# Fitting a nanobody to a helical face of a bacterial DUF6953 protein

This site asks a binder to cover a greasy patch while accommodating the charges around it. The target, a bacterial DUF6953 family protein, presents aromatic and aliphatic side chains on a helix, flanked by glutamates and arginine. Covering the nonpolar part can pay well, but a charge stripped of water needs a partner.

Target sequence: MTTAAVAEWMLAQVRERGMLEQEVAVYAIFRQFGAEFTYTNENGSPAIARPVLNAFKRLSGDEVVWSRADRSWRLREHYDRVGRQQE

Starting nanobody (VHH): QVQLQESGGGTVQPGGSLKLSCSAAPEISSSIDIMGWFRQAPGQEREFVAGILLVFPRKYYADSVKGRFTISRDNAMNAVYLQMNSVKAEDTAVYYCAAGRFRSVRWRASDADYWGQGTQVTVSS

Numbering runs sequentially along each chain, without an antibody scheme. Nothing here was tested at the bench: the structures and all changes in binding are computed.

At the start, the binder's CDR2 residues Leu53, Val55 and Phe56 gather around target Tyr27, as does Phe102 from CDR3. Binder Asp33 forms a salt bridge with target Arg31, binder Arg58 forms one with target Glu23, and binder Val105 makes a backbone hydrogen bond to target Glu21. This nanobody is the first working design, and each mutant is built from and compared with whichever design holds that role at the time.

## 1. Leu54→Met/Ser104→Arg

This pair is expected to give a stronger binder, and it becomes the working design. In CDR2, Met54 grazes target Tyr27, where leucine had no lasting contact. In CDR3, Arg104 trades serine's hydrogen bond to target Glu21 for light contact with Glu21 and Val24. Binder Val55 also reaches target Arg31. A positive charge near Glu21 may help, though no salt bridge appears and neither mutation can be credited separately.

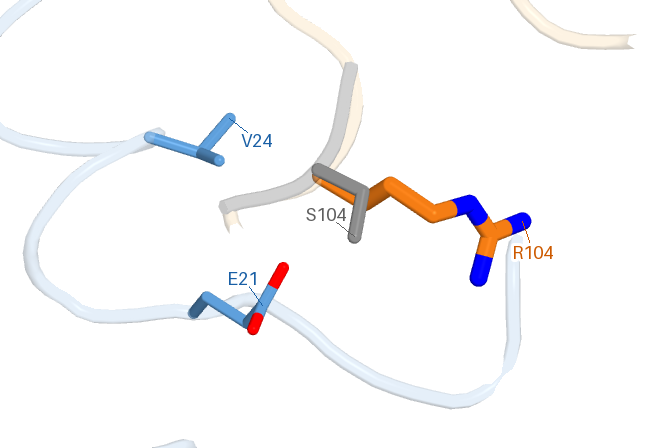
Ser104→Arg beside target Glu21 and Val24, with the old side chain in gray, the new one in orange and target residues in blue. Only one of the repeated predictions is pictured each time, with dashes for its possible hydrogen bonds; the text follows the consensus of the predictions, so the two can differ.

## 2. Ile32→Glu/Val105→Arg

A much weaker binder is expected, and the mutant cannot be placed reliably on the target. Ile32 in CDR1 only brushed target Tyr27 and Arg31, while Val105 sat against target Glu21 and Glu23. Both new charges look complementary on paper, but swapping nonpolar side chains for charged ones may cost more in fit and desolvation than it returns.

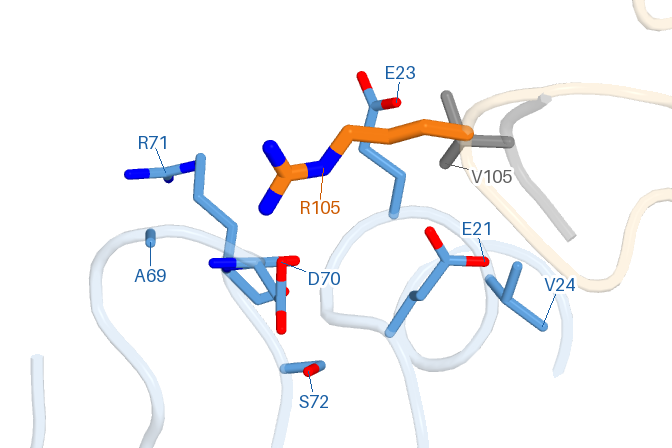
Val105→Arg, overlaid on the earlier pose, with target residues including Glu21, Glu23 and Val24.

## 3. Phe102→Tyr/Val105→Asn

This mutant is also expected to bind much more weakly. Tyr102 retains phenylalanine's contacts with target Val24 and Tyr27. Asn105 keeps the backbone bond and packing at target Glu21 but loses Glu23, and binder Val55 slips off target Arg31. Both mutations add polar groups where the binder was nonpolar, a plausible cost that cannot be divided between them.

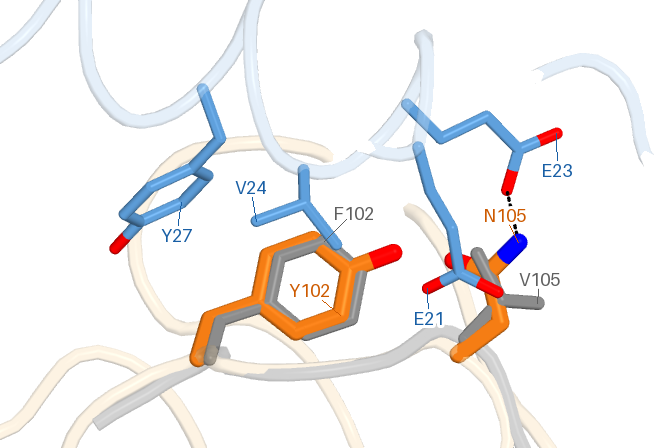
Phe102→Tyr and Val105→Asn with target Glu21, Glu23, Val24 and Tyr27.

## 4. Phe56→Pro/Val105→Ile

Expect a far weaker binder here, with no dependable docking arrangement. Phe56 had spanned target Val26, Tyr27, Phe30 and Pro46. Proline offers little of that surface and constrains the backbone, making it the likelier culprit, although Ile105 is never tested alone.

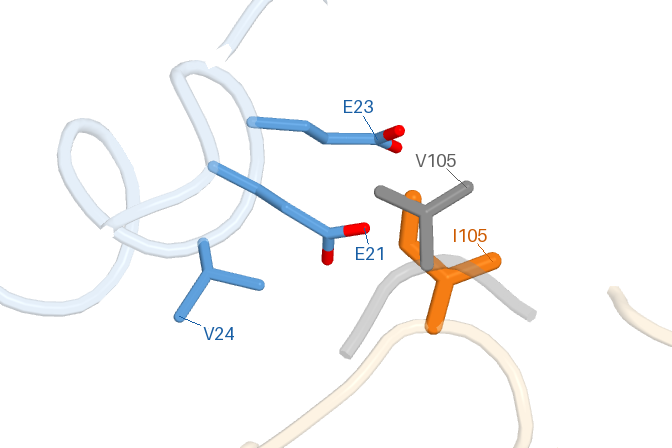
Val105→Ile near target Glu21, Glu23 and Val24.

## 5. Arg104→Ile

The single mutation is expected to make a much weaker binder, and the modelled complex becomes uncertain. Arg104 touched target Glu21 and Val24 only lightly, so its contacts do not explain such a drop. Serine and arginine both allow a well-defined complex, suggesting that this position wants a polar residue or that a β-branched one disturbs the loop.

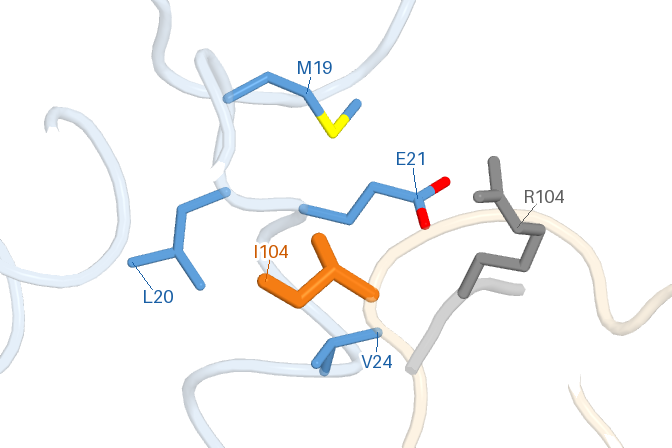
Arg104→Ile, overlaid on the earlier pose, with target Met19, Leu20, Glu21 and Val24.

## 6. Asp33→Lys/Phe56→Tyr

The prediction is again a far weaker binder, without a trustworthy placement. Asp33 in CDR1 had a backbone hydrogen bond and packing with target Tyr27, plus its salt bridge to target Arg31. Lysine would turn that attraction into repulsion, while Tyr56 brings a hydroxyl to the nonpolar patch. Either could contribute.

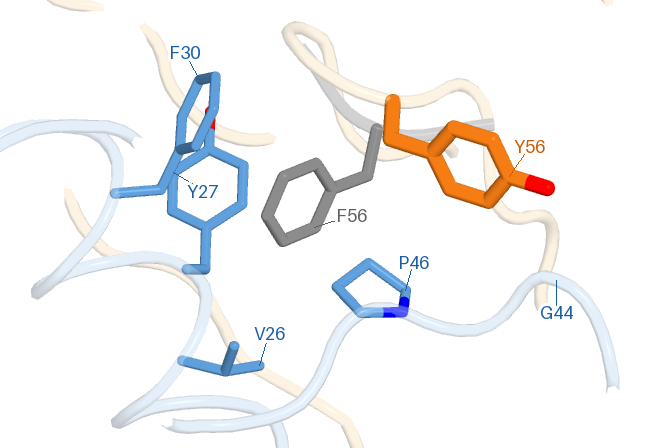
Phe56→Tyr, overlaid on the earlier pose, with target Val26, Tyr27, Phe30, Gly44 and Pro46.

## 7. Val55→Ile

With this mutation the nanobody is expected to be a stronger binder, so Ile55 joins the working design. Like valine, it rests against target Tyr27 and Phe30. It gives up contact with target Arg31 and gains a backbone hydrogen bond to Tyr27. The extra carbon probably seats CDR2 better against the rings while preserving the branched shape.

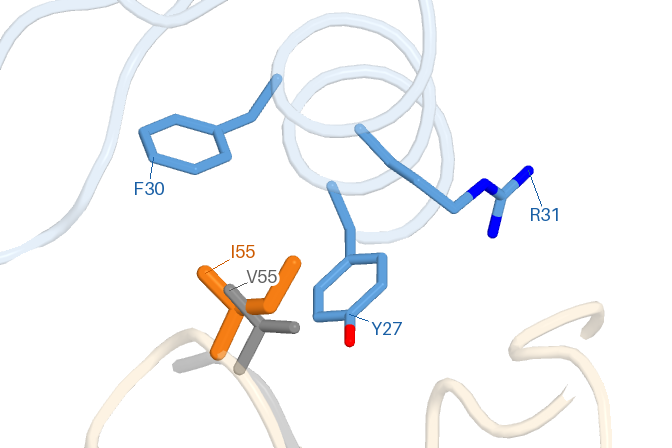
Val55→Ile with target Tyr27, Phe30 and Arg31.

## 8. Ser31→Arg/Pro57→Gly

Expected binding is about unchanged, and the working design stays as it is. Neither binder position 31 in CDR1 nor 57 in CDR2 holds a lasting contact with the target, before or after, which fits their tolerance of such different side chains.

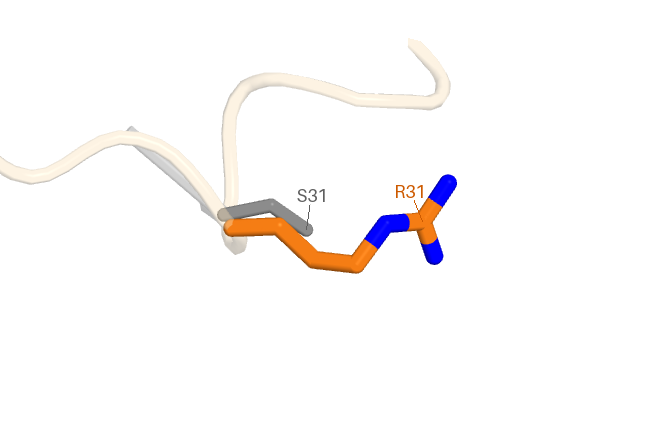
The binder's Ser31→Arg, with no target residue near enough to draw.

## 9. Val105→Phe

Phenylalanine here is expected to produce a much weaker binder. The backbone bond to target Glu21 survives, as does contact with Glu23, but packing against Glu21 is lost. A large ring probably fits poorly where compact valine lay against both glutamates.

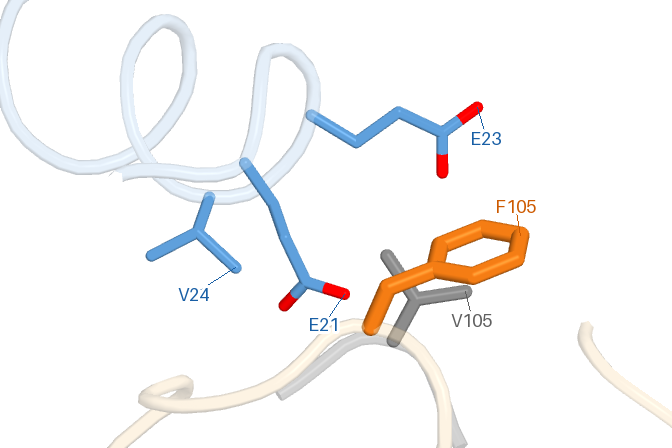
Val105→Phe with target Glu21, Glu23 and Val24.

## 10. Ser31→Arg/Tyr60→Asp

This mutant should bind about as well as the working design, according to the prediction, and is not kept. The binder's Arg31 again finds no partner. Asp60 in CDR2 loses tyrosine's hydrogen bond to target Glu23 and makes no replacement. That bond appears dispensable, perhaps because binder Arg58 already pairs with the same glutamate.

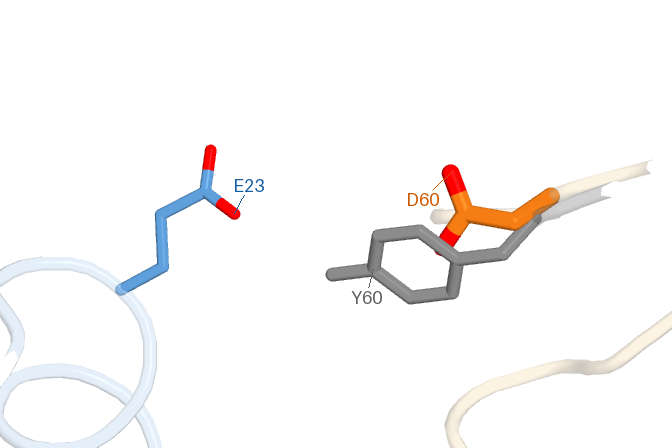
Tyr60→Asp beside target Glu23.

## 11. Val105→His

Histidine is expected to make a weaker binder. It keeps the backbone bond to target Glu21 but loses packing against both glutamates. The penalty is smaller than with phenylalanine despite the greater loss of contact, perhaps because a smaller, polar ring is easier to accommodate beside acids. Neither ring matches valine.

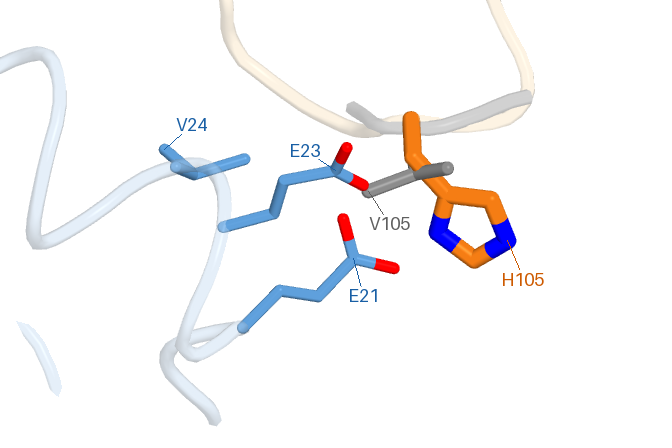
Val105→His with target Glu21, Glu23 and Val24.

## 12. Ser31→Arg

On its own, this mutation leaves expected binding essentially level and is not adopted. Neither serine nor arginine engages the target. It was therefore probably a bystander in mutants 8 and 10.

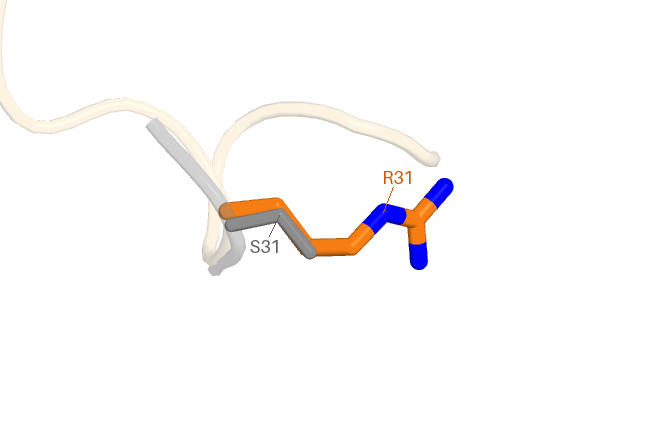
The binder's Ser31→Arg, with no target residue within drawing range.

## 13. Leu53→Val/Phe56→Met

A far weaker binder is expected from this pair, and no convincing bound arrangement emerges. Leu53 and Phe56 both leaned on target Tyr27. Shortening one and removing the other's ring may leave too little of CDR2 fitted to the aromatic patch.

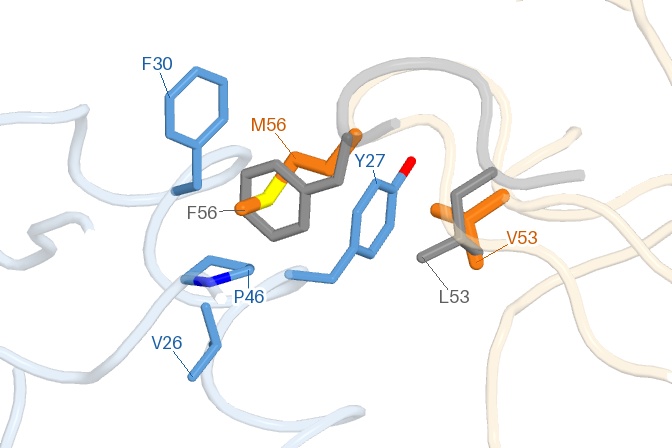
Leu53→Val and Phe56→Met with target Val26, Tyr27, Phe30 and Pro46.

## 14. Phe56→Met

Alone, this mutation is expected to give a weaker binder, though less severely so than the preceding pair. Methionine still reaches target Val26, Tyr27, Phe30 and Pro46. However, binder Ile55 loses its backbone bond to Tyr27, and binder Phe102 loses contact with target Glu23. The rigid ring seems to help position its neighbors. The comparison also implicates Val53 in the earlier, larger drop.

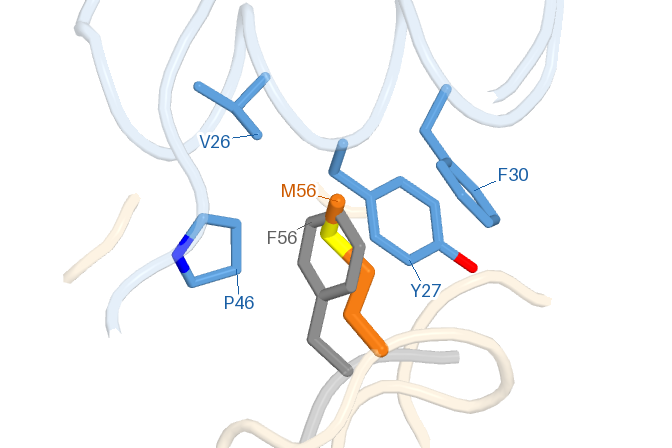
Phe56→Met with target Val26, Tyr27, Phe30 and Pro46.

## 15. Leu53→Arg

The resulting nanobody is expected to be a much weaker binder. Arg53 stays against target Tyr27 and gains a salt bridge to target Glu23, while binder Ile55 picks up target Arg31. But binder Phe56 loses its hold on target Val26 and Tyr27. The long, charged side chain apparently disrupts the nonpolar cluster by more than a salt bridge can repay.

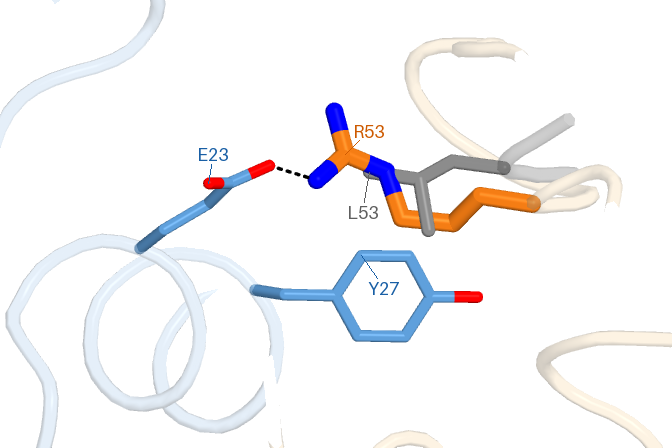
Leu53→Arg with target Glu23 and Tyr27.

## 16. Leu53→Met/Val105→Tyr

This combination points to a far weaker binder in the prediction, with its position on the target unresolved. It alters both Leu53's contact with target Tyr27 and Val105's fit against the target glutamates. The earlier rings at 105 make tyrosine suspect, but methionine's share is unknown.

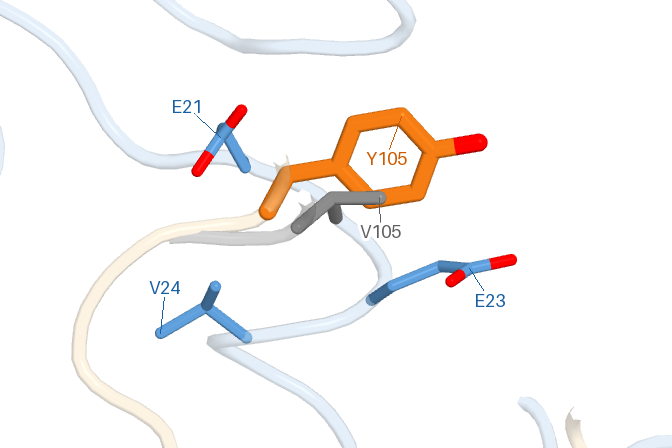
Val105→Tyr near target Glu21, Glu23 and Val24.

## 17. Arg101→Ser

The expected result is a weaker binder. Arg101 in CDR3 sat close to target Arg31, a like charge, but also packed against it. Serine makes no lasting contact, and binder Ile55 loses its backbone bond to target Tyr27. The arginine's packing and support of nearby loops may outweigh the repulsion.

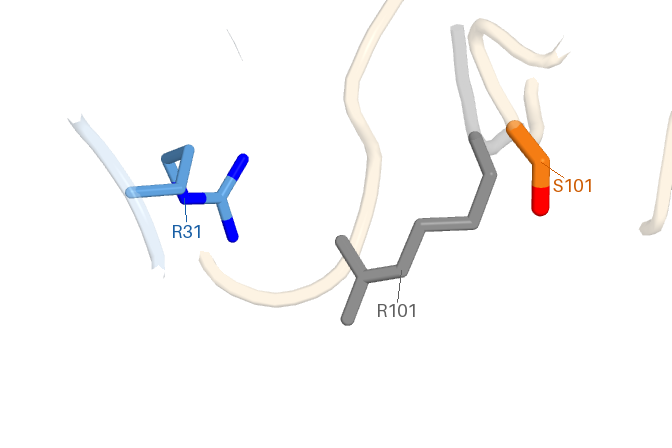
Arg101→Ser beside target Arg31.

## 18. Pro57→Gly/Tyr60→Asp

Together these are expected to make a stronger binder, and both enter the working design. Neither new residue holds a target contact, and Tyr60's hydrogen bond to target Glu23 disappears. Binder Arg58 now packs against Glu23 in addition to its salt bridge, while binder Val105 loses that contact. Each mutation was neutral alongside Ser31→Arg, so the gain seems to need both. Glycine's flexibility and a nearby aspartate may help Arg58 settle, but the contacts do not establish this.

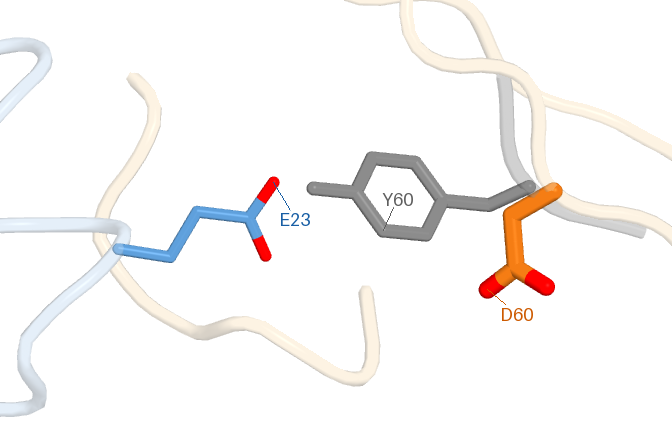
Tyr60→Asp beside target Glu23.

## What this target wants from a binder

Mutant 18 is the best design overall and is expected to be a much stronger binder than the starting nanobody, with a confidently modelled interface. It carries Leu54→Met/Val55→Ile/Pro57→Gly/Tyr60→Asp/Ser104→Arg.

Final sequence: QVQLQESGGGTVQPGGSLKLSCSAAPEISSSIDIMGWFRQAPGQEREFVAGILMIFGRKDYADSVKGRFTISRDNAMNAVYLQMNSVKAEDTAVYYCAAGRFRRVRWRASDADYWGQGTQVTVSS

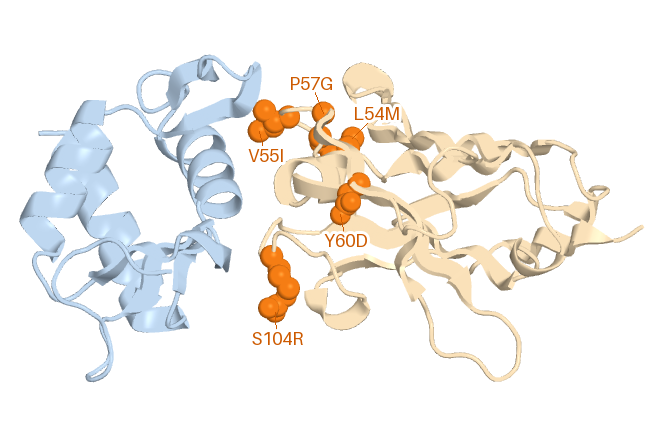
The final complex, with the target in pale blue, the binder in pale orange and side chains that differ from the start as orange spheres.

The predictions favor a closely fitted nonpolar cluster around target Tyr27. On the binder, that means leucine at 53, isoleucine at 55 reaching target Phe30, and phenylalanine at 56 covering target Phe30 and Pro46. Phe102 completes it against target Glu23, Val24 and Tyr27, though that position was never varied alone.

Around the cluster, the favored design pairs binder Asp33 with target Arg31 and binder Arg58 with target Glu23. Compact Val105 lies against target Glu21 and bonds to it through the backbone. Position 104 appears to prefer a polar side chain, and Arg101 is worth keeping despite its like-charged neighbor. Binder position 31 is tolerant, while 57 and 60 seem to help jointly and indirectly.

The predictions argue against rings at 105, isoleucine at 104, arginine at 53 and replacing the ring at 56 with a flexible chain. Above all, they discourage gaining a salt bridge or removing an apparent repulsion at the expense of the fit around target Tyr27.